Designing a nanobody against a nucleotidyl transferase domain

An aspartate sits in a loop between a phenylalanine and a valine, a charge amid greasy neighbours. It belongs to the target, a polymerase nucleotidyl transferase domain-containing protein from Candidatus Peregrinibacteria. All structures and binding effects here are computed, and none is measured.

Target: MSGMTLTKRNGIKIAREFKLAVSGAGLPVIGVYLFGSLAKGKVHRWSDVDIAVVYRPFGADRLSESRIIRKRRNRFDVPMDIVCLRAEDMKNDWLGIAREVKQNGIAV

Starting nanobody: EVQLVESGGGLVQAGGSLGLSCSASGLIFSDYSMGWYRQAPGKQREFVARILIIDIEVYADTVKGRFTISRDNAKNTVYLQMNSLKPEDTAVYYCSSRLGMGEEYWGQGTLVTVSS

Predicted complex (target, then binder):
Amino acid sequence: MSGMTLTKRNGIKIAREFKLAVSGAGLPVIGVYLFGSLAKGKVHRWSDVDIAVVYRPFGADRLSESRIIRKRRNRFDVPMDIVCLRAEDMKNDWLGIAREVKQNGIAV
Amino acid sequence: EVQLVESGGGLVQAGGSLGLSCSASGLIFSDYSMGWYRQAPGKQREFVARILIIDIEVYADTVKGRFTISRDNAKNTVYLQMNSLKPEDTAVYYCSSRLGMGEEYWGQGTLVTVSS
Repeated sequence: MSGMTLTKRNGIKIAREFKLAVSGAGLPVIGVYLFGSLAKGKVHRWSDVDIAVVYRPFGADRLSESRIIRKRRNRFDVPMDIVCLRAEDMKNDWLGIAREVKQNGIAV
Repeated sequence: EVQLVESGGGLVQAGGSLGLSCSASGLIFSDYSMGWYRQAPGKQREFVARILIIDIEVYADTVKGRFTISRDNAKNTVYLQMNSLKPEDTAVYYCSSRLGMGEEYWGQGTLVTVSS
């Protein structure tokens, strides 16, 4: 990725395409959010695209569900950090990442 | 073996336009992201544009609005349309390709000279 710097607009488009990929796989996605430095407009050559996927439970546990959701990034050619949150996690005021997504995330 | 061959370089007057092509072989083209970089004499290679496999186009600020990247998967070819050229666009332009987050492959480059 030497020299390539993603913008907030690029991040939104990538997150939207990721939403299409997870929804197209039939996964029970409630929402997808761009968050982190790109959502804040802080452009860095080393920034990952930070994406939160909010979903309804569908597997044995959060780890197995997260693995399935994160696998959809395999076709993407930019660094991506995928945070997987069950719908109930978004109601947990003590979960810092859920708070971050609610405060600074951009719904796609 | 992956091979990338650029063409279309040449001499053009400032304000003019030029289209570059890059033909790729030895790969499943639709699986690769394709990019353009450039290197002026005495300077480091710099990013120009990249088209991701999901057709998201990313541009350097210095070329945004003037350059357009596109690809034709049927022809295994990526293009760079350069409009409103400036003398500072003078450089050797390199095609690049990458599978996922893997190793970058490079062509040998094509020279673009923009005269004032």

Numbering is sequential along each chain, with no antibody scheme. The site spans the target's N-terminal tail (M1 to L6), a helix bearing N10, K13, I14 and E17, and the loop from R75 to P79 that holds the aspartate, D77. Each round makes substitutions in the binder and compares the result with the reference, the best design so far.

Is L52W/E57S/R98M predicted to make the binder bind better? In CDR2, L52 rests against the target's D77 and V78, and E57 grazes its N10. In CDR3, R98 lies against the target's M1 and hydrogen-bonds to its D77 backbone. No, predicted binding is worse. The variant cannot be placed reliably, perhaps because tryptophan is too bulky or methionine cannot supply arginine's hydrogen bond.

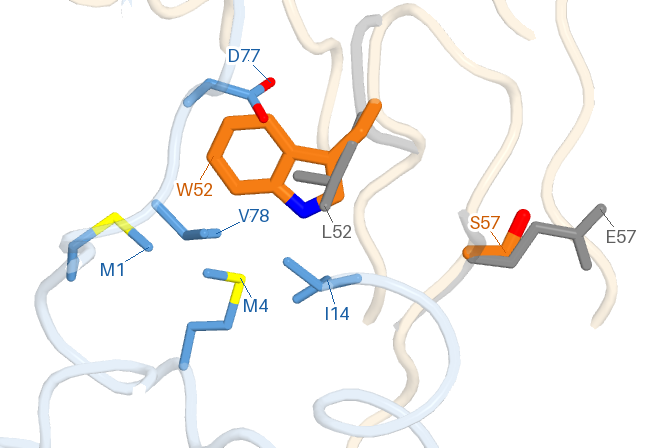
L52W/E57S laid onto the reference pose near target M4, D77 and V78, with old side chains gray, new ones orange and target residues blue. Only one of the repeated predictions is pictured each time, with dashes for its possible hydrogen bonds; the text goes by what most predictions agree on, which may be fewer bonds.

Does R98K/M101V cost any binding? R98 bridges the target's tail and loop, while M101 in CDR3 covers the target's D77, V78 and P79. Yes, modelled binding drops. No dependable pose emerges. Lysine keeps the charge, so arginine's shape or methionine's reach may be what is missing.

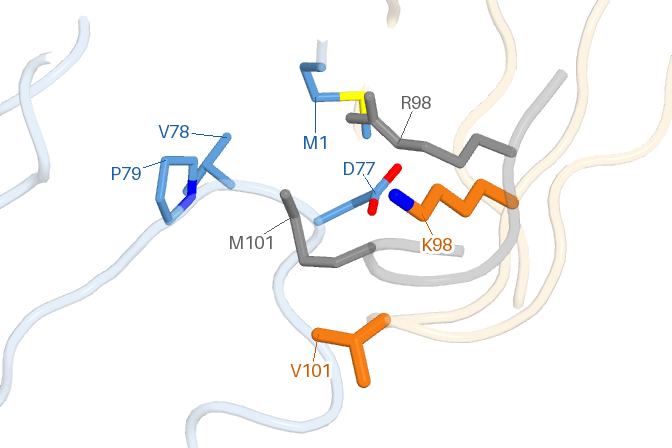
R98K/M101V with target M1, D77, V78 and P79.

If we make L52K alone, replacing the leucine beside the target's D77 and V78, do we lose affinity? Yes, predicted affinity falls. The pose becomes uncertain. Although lysine might seem a natural partner for aspartate, this spot probably accommodates a long, charged side chain poorly.

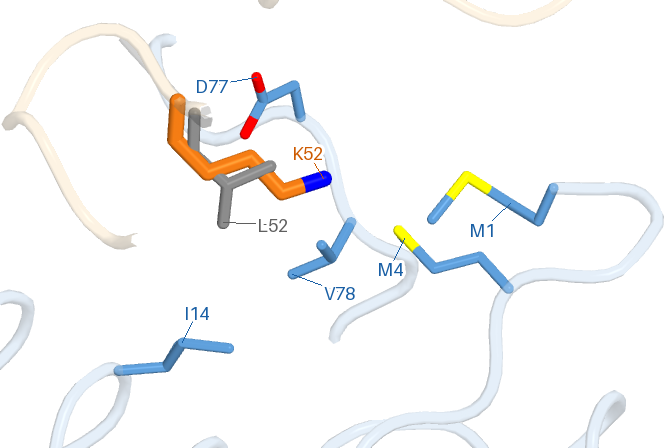
L52K laid onto the reference pose near target M4, D77 and V78.

Is L52Y/R98Q/G100L bad news for binding? L52 and R98 both meet the target's D77, and G100 in CDR3 skims its F76 and D77. Yes, binding is expected to suffer. Again the placement is unreliable. Added bulk at 52 or 100 and the lost arginine are all plausible causes.

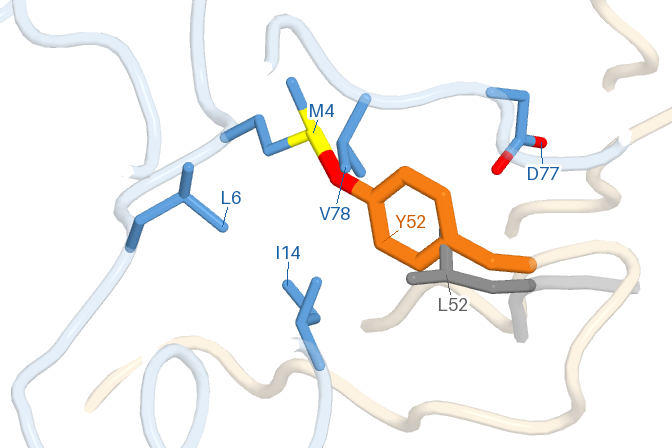
L52Y with target M4, L6, D77 and V78.

Will M34F, at a CDR1 position with no lasting target contact, let the binder engage more strongly? Yes, more strongly in the prediction. Phenylalanine makes no lasting contact either, so the interface does not explain the gain. This position usually faces a nanobody's core, where a ring might steady CDR1. M34F joins the reference.

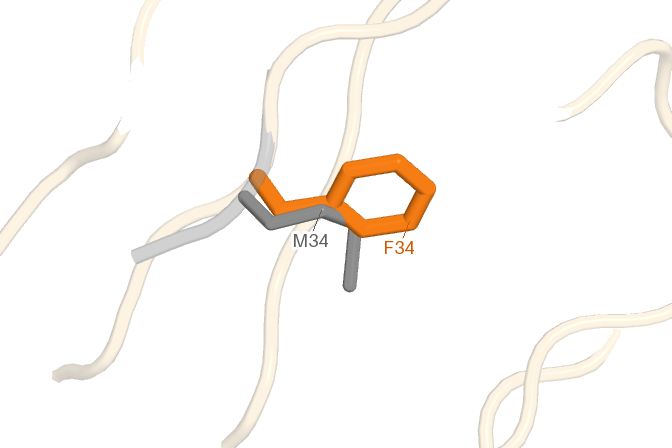
M34F, with no target residue close enough to draw.

Does I28T/Y32N improve predicted binding? Neither CDR1 residue keeps in touch with the target. No, predicted binding stays about the same. The polar replacements also stay clear of it, and although the binder's I54 loses contact with target I14, the reference is unchanged.

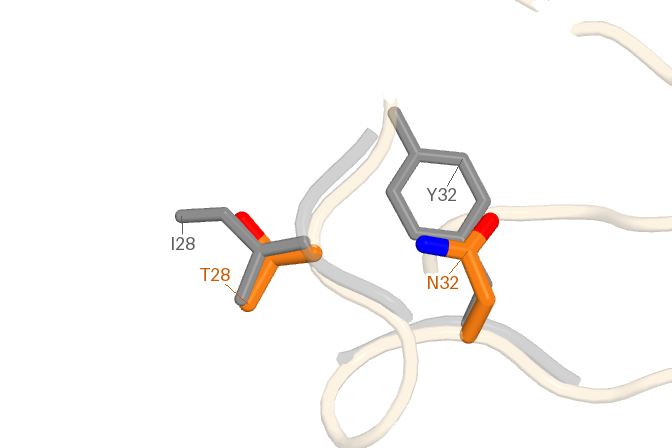
I28T/Y32N, with no target residue close enough to draw.

Is there a binding cost to I54F/E57L? In CDR2, I54 leans on the target's I14 and E17, and E57 only brushes its N10. No, the model predicts a large gain. F54 lies against the target's E17 and F76, and the L57 backbone hydrogen-bonds to its N10. A broad ring may better span helix and loop, while leucine may help position the backbone. The credit cannot be divided, and both are carried forward.

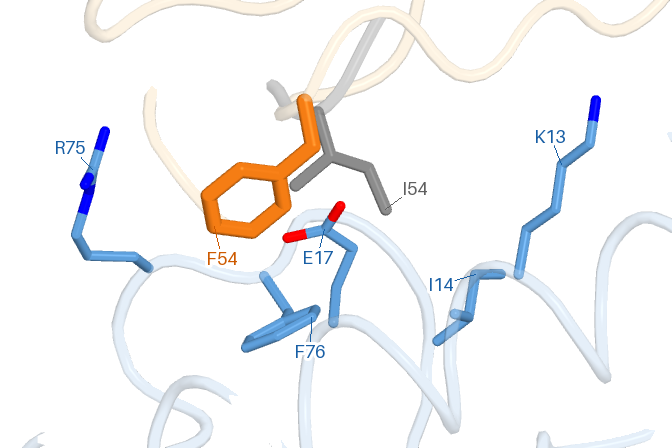
I54F with target I14, E17, R75 and F76.

Do we lose affinity with D31L/G100I? D31 in CDR1 forms a salt bridge with the target's R75, and G100 lightly borders its N74 to D77. Yes, computed affinity falls sharply. No trustworthy pose remains. Leucine cannot make the salt bridge, and isoleucine may crowd the target loop.

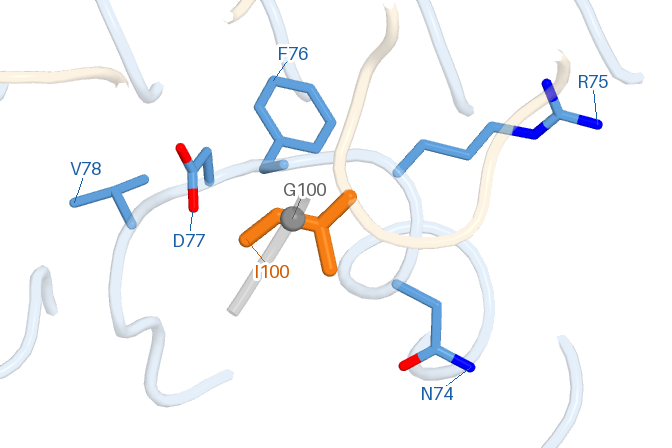
G100I with target N74, R75, F76 and D77.

Does L52D/D55G/E104P spell trouble for binding? L52 now touches the target's M4, D77 and V78, while D55 in CDR2 and E104 in CDR3 have no persistent contacts. Yes, predicted binding suffers badly. The complex cannot be modelled with confidence. Repulsion from the target's D77 is a tempting explanation, but glycine and proline also change backbone freedom, and nothing is isolated.

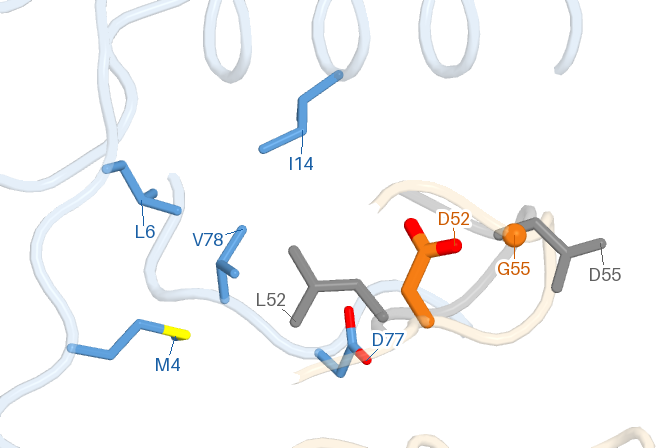
L52D/D55G laid onto the reference pose near target M4, D77 and V78.

Will I28T/D55G/L99R strengthen engagement? These residues, one in each CDR, have no regular contact with the target. Yes, modelled engagement is stronger. The replacements have none either, so contacts leave this unexplained, though altered loop shape or charge could contribute. All three enter the reference.

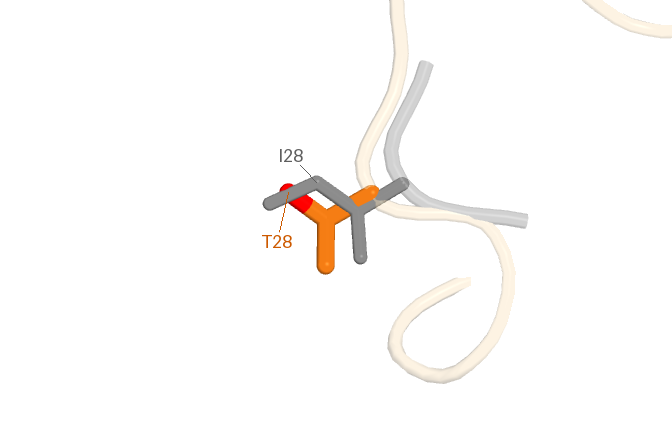
I28T, with no target residue close enough to draw.

Does S33I/E104D make for better modelled binding? S33 in CDR1 nestles against the target's D77 and hydrogen-bonds to it, while E104 grazes target M1. No, predicted binding is far worse. The pose is no longer secure. The likelier culprit is isoleucine, which adds bulk and removes a hydroxyl beside the aspartate.

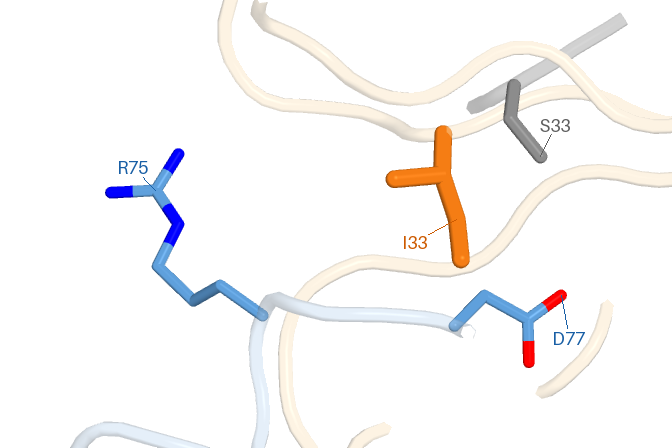
S33I with target R75 and D77.

Does F54I/E104D cost anything? F54 lies against the target's E17, R75 and F76, and E104 just reaches its M1. Yes, some computed binding is lost. I54 touches the target's I14, E17 and F76, D104 has no lasting contact, and the binder's L57 loses its hydrogen bond to N10. This fits a preference for the ring at 54, though E104D may contribute. The surviving pose also points toward S33I as the previous round's main problem.

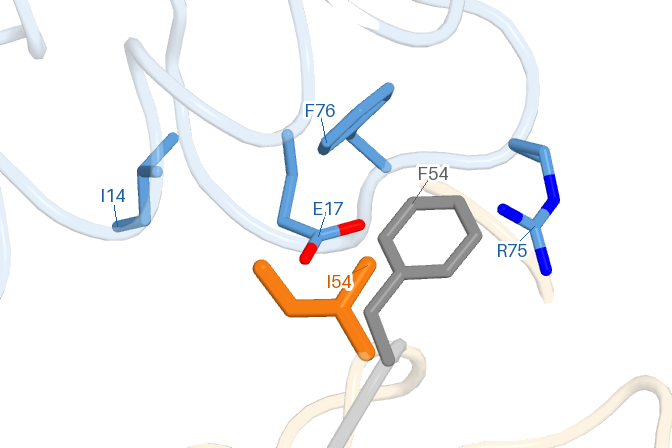
F54I with target I14, E17, R75 and F76.

If we make D31E/I56V, does affinity drop? D31 pairs with the target's R75, and I56 in CDR2 covers its K13 and I14. Yes, predicted affinity falls. E31 scarcely reaches R75, and V56 keeps only K13. The binder's R50 gains a salt bridge to target D77, but S33 sits less snugly on that residue and R98 loses its hydrogen bond there. Side-chain length seems to matter even when the chemistry is conserved.

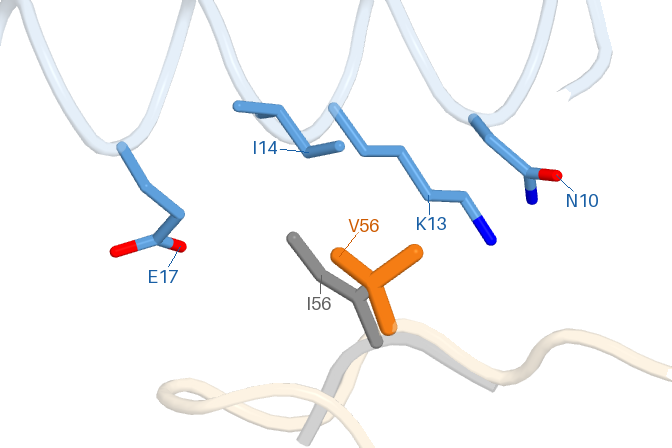
I56V with target N10, K13, I14 and E17.

Is L52D/E104P bad news for this reference? L52 touches the target's M4, D77 and V78, and E104 brushes its M1. No, good news: predicted binding rises, and both substitutions stay. P104 has no regular contact, and D52 sits near the like charge of target D77. The binder's R50 forms a salt bridge with D77, its Y37 meets target M1, and its I53 gives up contact and a backbone hydrogen bond with D77 to rest on R75. R50 may offset the repulsion between the acids. This design differs from the poorly ranked L52D/D55G/E104P variant only by I28T/L99R, so the background evidently matters.

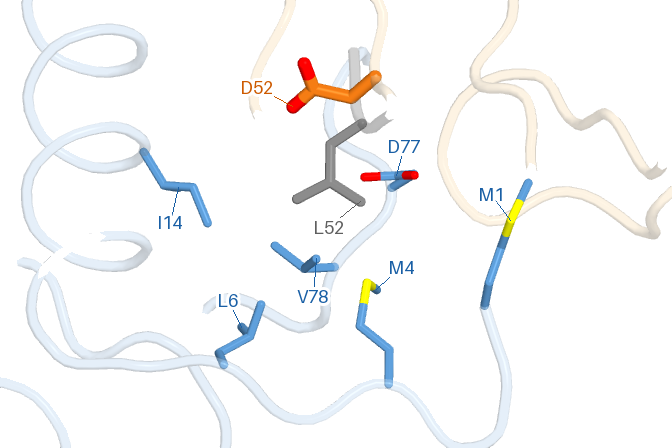
L52D with target M1, M4, D77 and V78.

Will D52V/S97Q let the binder engage more strongly? D52 neighbours the target's D77, and S97 at the base of CDR3 skims its M1. No, far less strongly by the prediction. No convincing pose is found, even with the like charge gone. Valine's branching near the backbone may fit badly, or glutamine may crowd the target's tail.

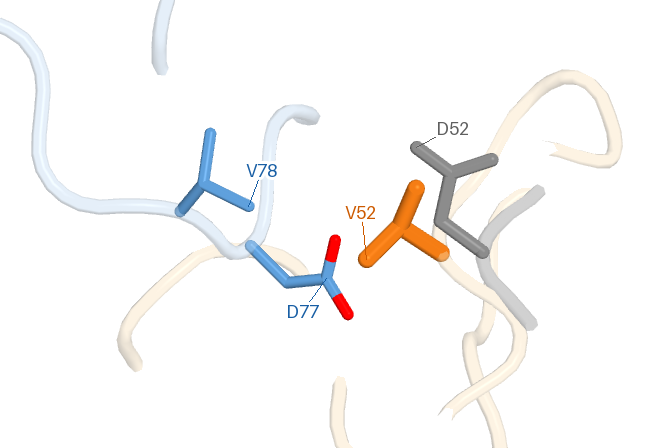
D52V with target D77 and V78.

Does G100I by itself improve computed binding? The glycine runs lightly along the target's N74 to D77. No, binding is predicted to be much worse. This substitution alone is enough to unsettle the pose, suggesting either too little room for a side chain or a backbone shape that needs glycine.

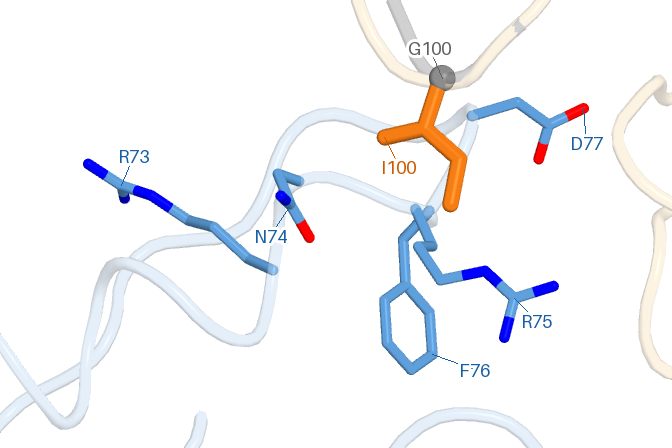
G100I laid onto the reference pose near target N74, R75, F76 and D77.

Does G100Y, at the same glycine beside the target's N74 to D77, cost any binding? Yes, the expected loss is large. The placement is again unreliable. An aromatic ring fares as poorly as an aliphatic branch, consistent with a need for smallness or flexibility.

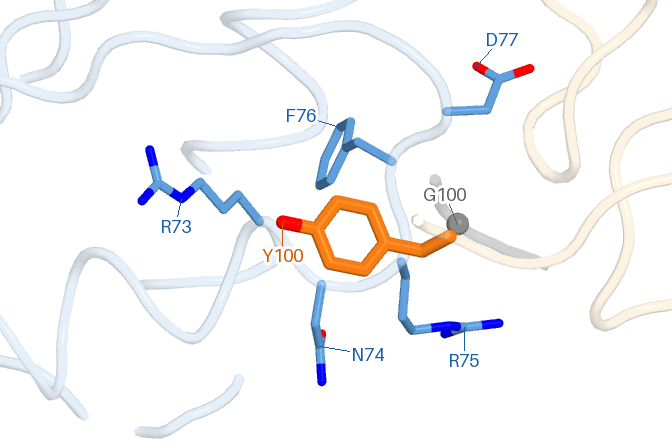
G100Y laid onto the reference pose near target N74, R75, F76 and D77.

Do we lose affinity with F34M/D52L, which restores two starting residues? F34 now grazes the target's M1, and D52 lies near its D77. Yes, predicted affinity falls steeply. M34 has no lasting contact, while L52 regains the target's M4, D77 and V78. The binder's I53 recovers its backbone hydrogen bond to D77 but leaves R75, and Y37 loses a hydrogen bond to the backbone of target S2. Restored greasy contacts apparently do not make up for what is lost, though the two reversions cannot be separated.

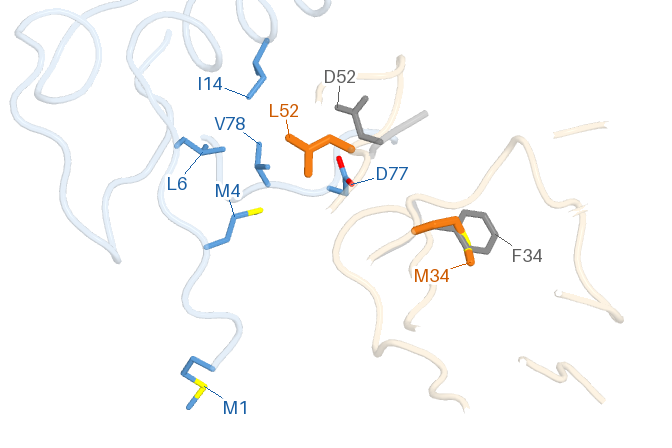
F34M/D52L with target M1, M4, D77 and V78.

The best design overall carries I28T/M34F/L52D/I54F/D55G/E57L/L99R/E104P. It has a confidently modelled interface and is predicted to bind far better than the start.

Final nanobody: EVQLVESGGGLVQAGGSLGLSCSASGLTFSDYSFGWYRQAPGKQREFVARIDIFGILVYADTVKGRFTISRDNAKNTVYLQMNSLKPEDTAVYYCSSRRGMGEPYWGQGTLVTVSS

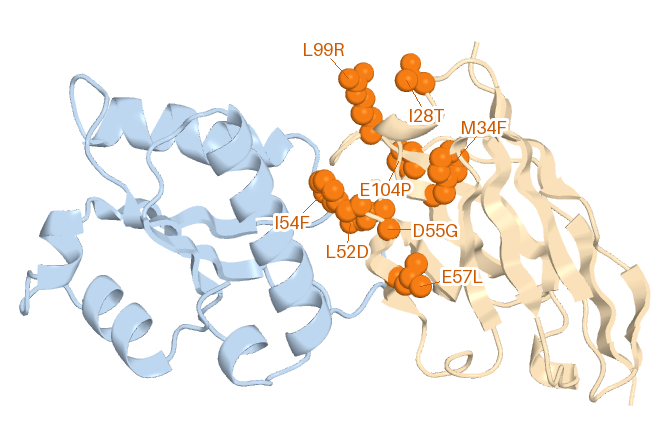
The final complex, with the target pale blue, the binder pale orange and side chains that differ from the start as orange spheres.

The predictions favor a binder that surrounds the target's D77 with polar partners: a small hydroxyl at 33, arginine at 50 for a salt bridge, and arginine at 98 for the backbone. Along the same target loop, they favor aspartate at 31 for R75, isoleucine at 53 beside it, and a long, nonpolar methionine at 101 over V78 and P79. On the target's helix, they favor a ring at 54 reaching from E17 to F76, isoleucine at 56 over K13 and I14, and a backbone hydrogen bond from 57 to N10. The binder's Y37, F47, R50 and V58 cradle the target's tail, and phenylalanine at 34 seems to help indirectly.

The predictions disfavor replacing glycine 100 with a bulky residue, putting long or aromatic side chains at 52, and disturbing S33 or R98, although those two were only changed alongside other positions. Aspartate at 52 is favored only in a suitable background, where the binder's R50 pairs with the target's D77.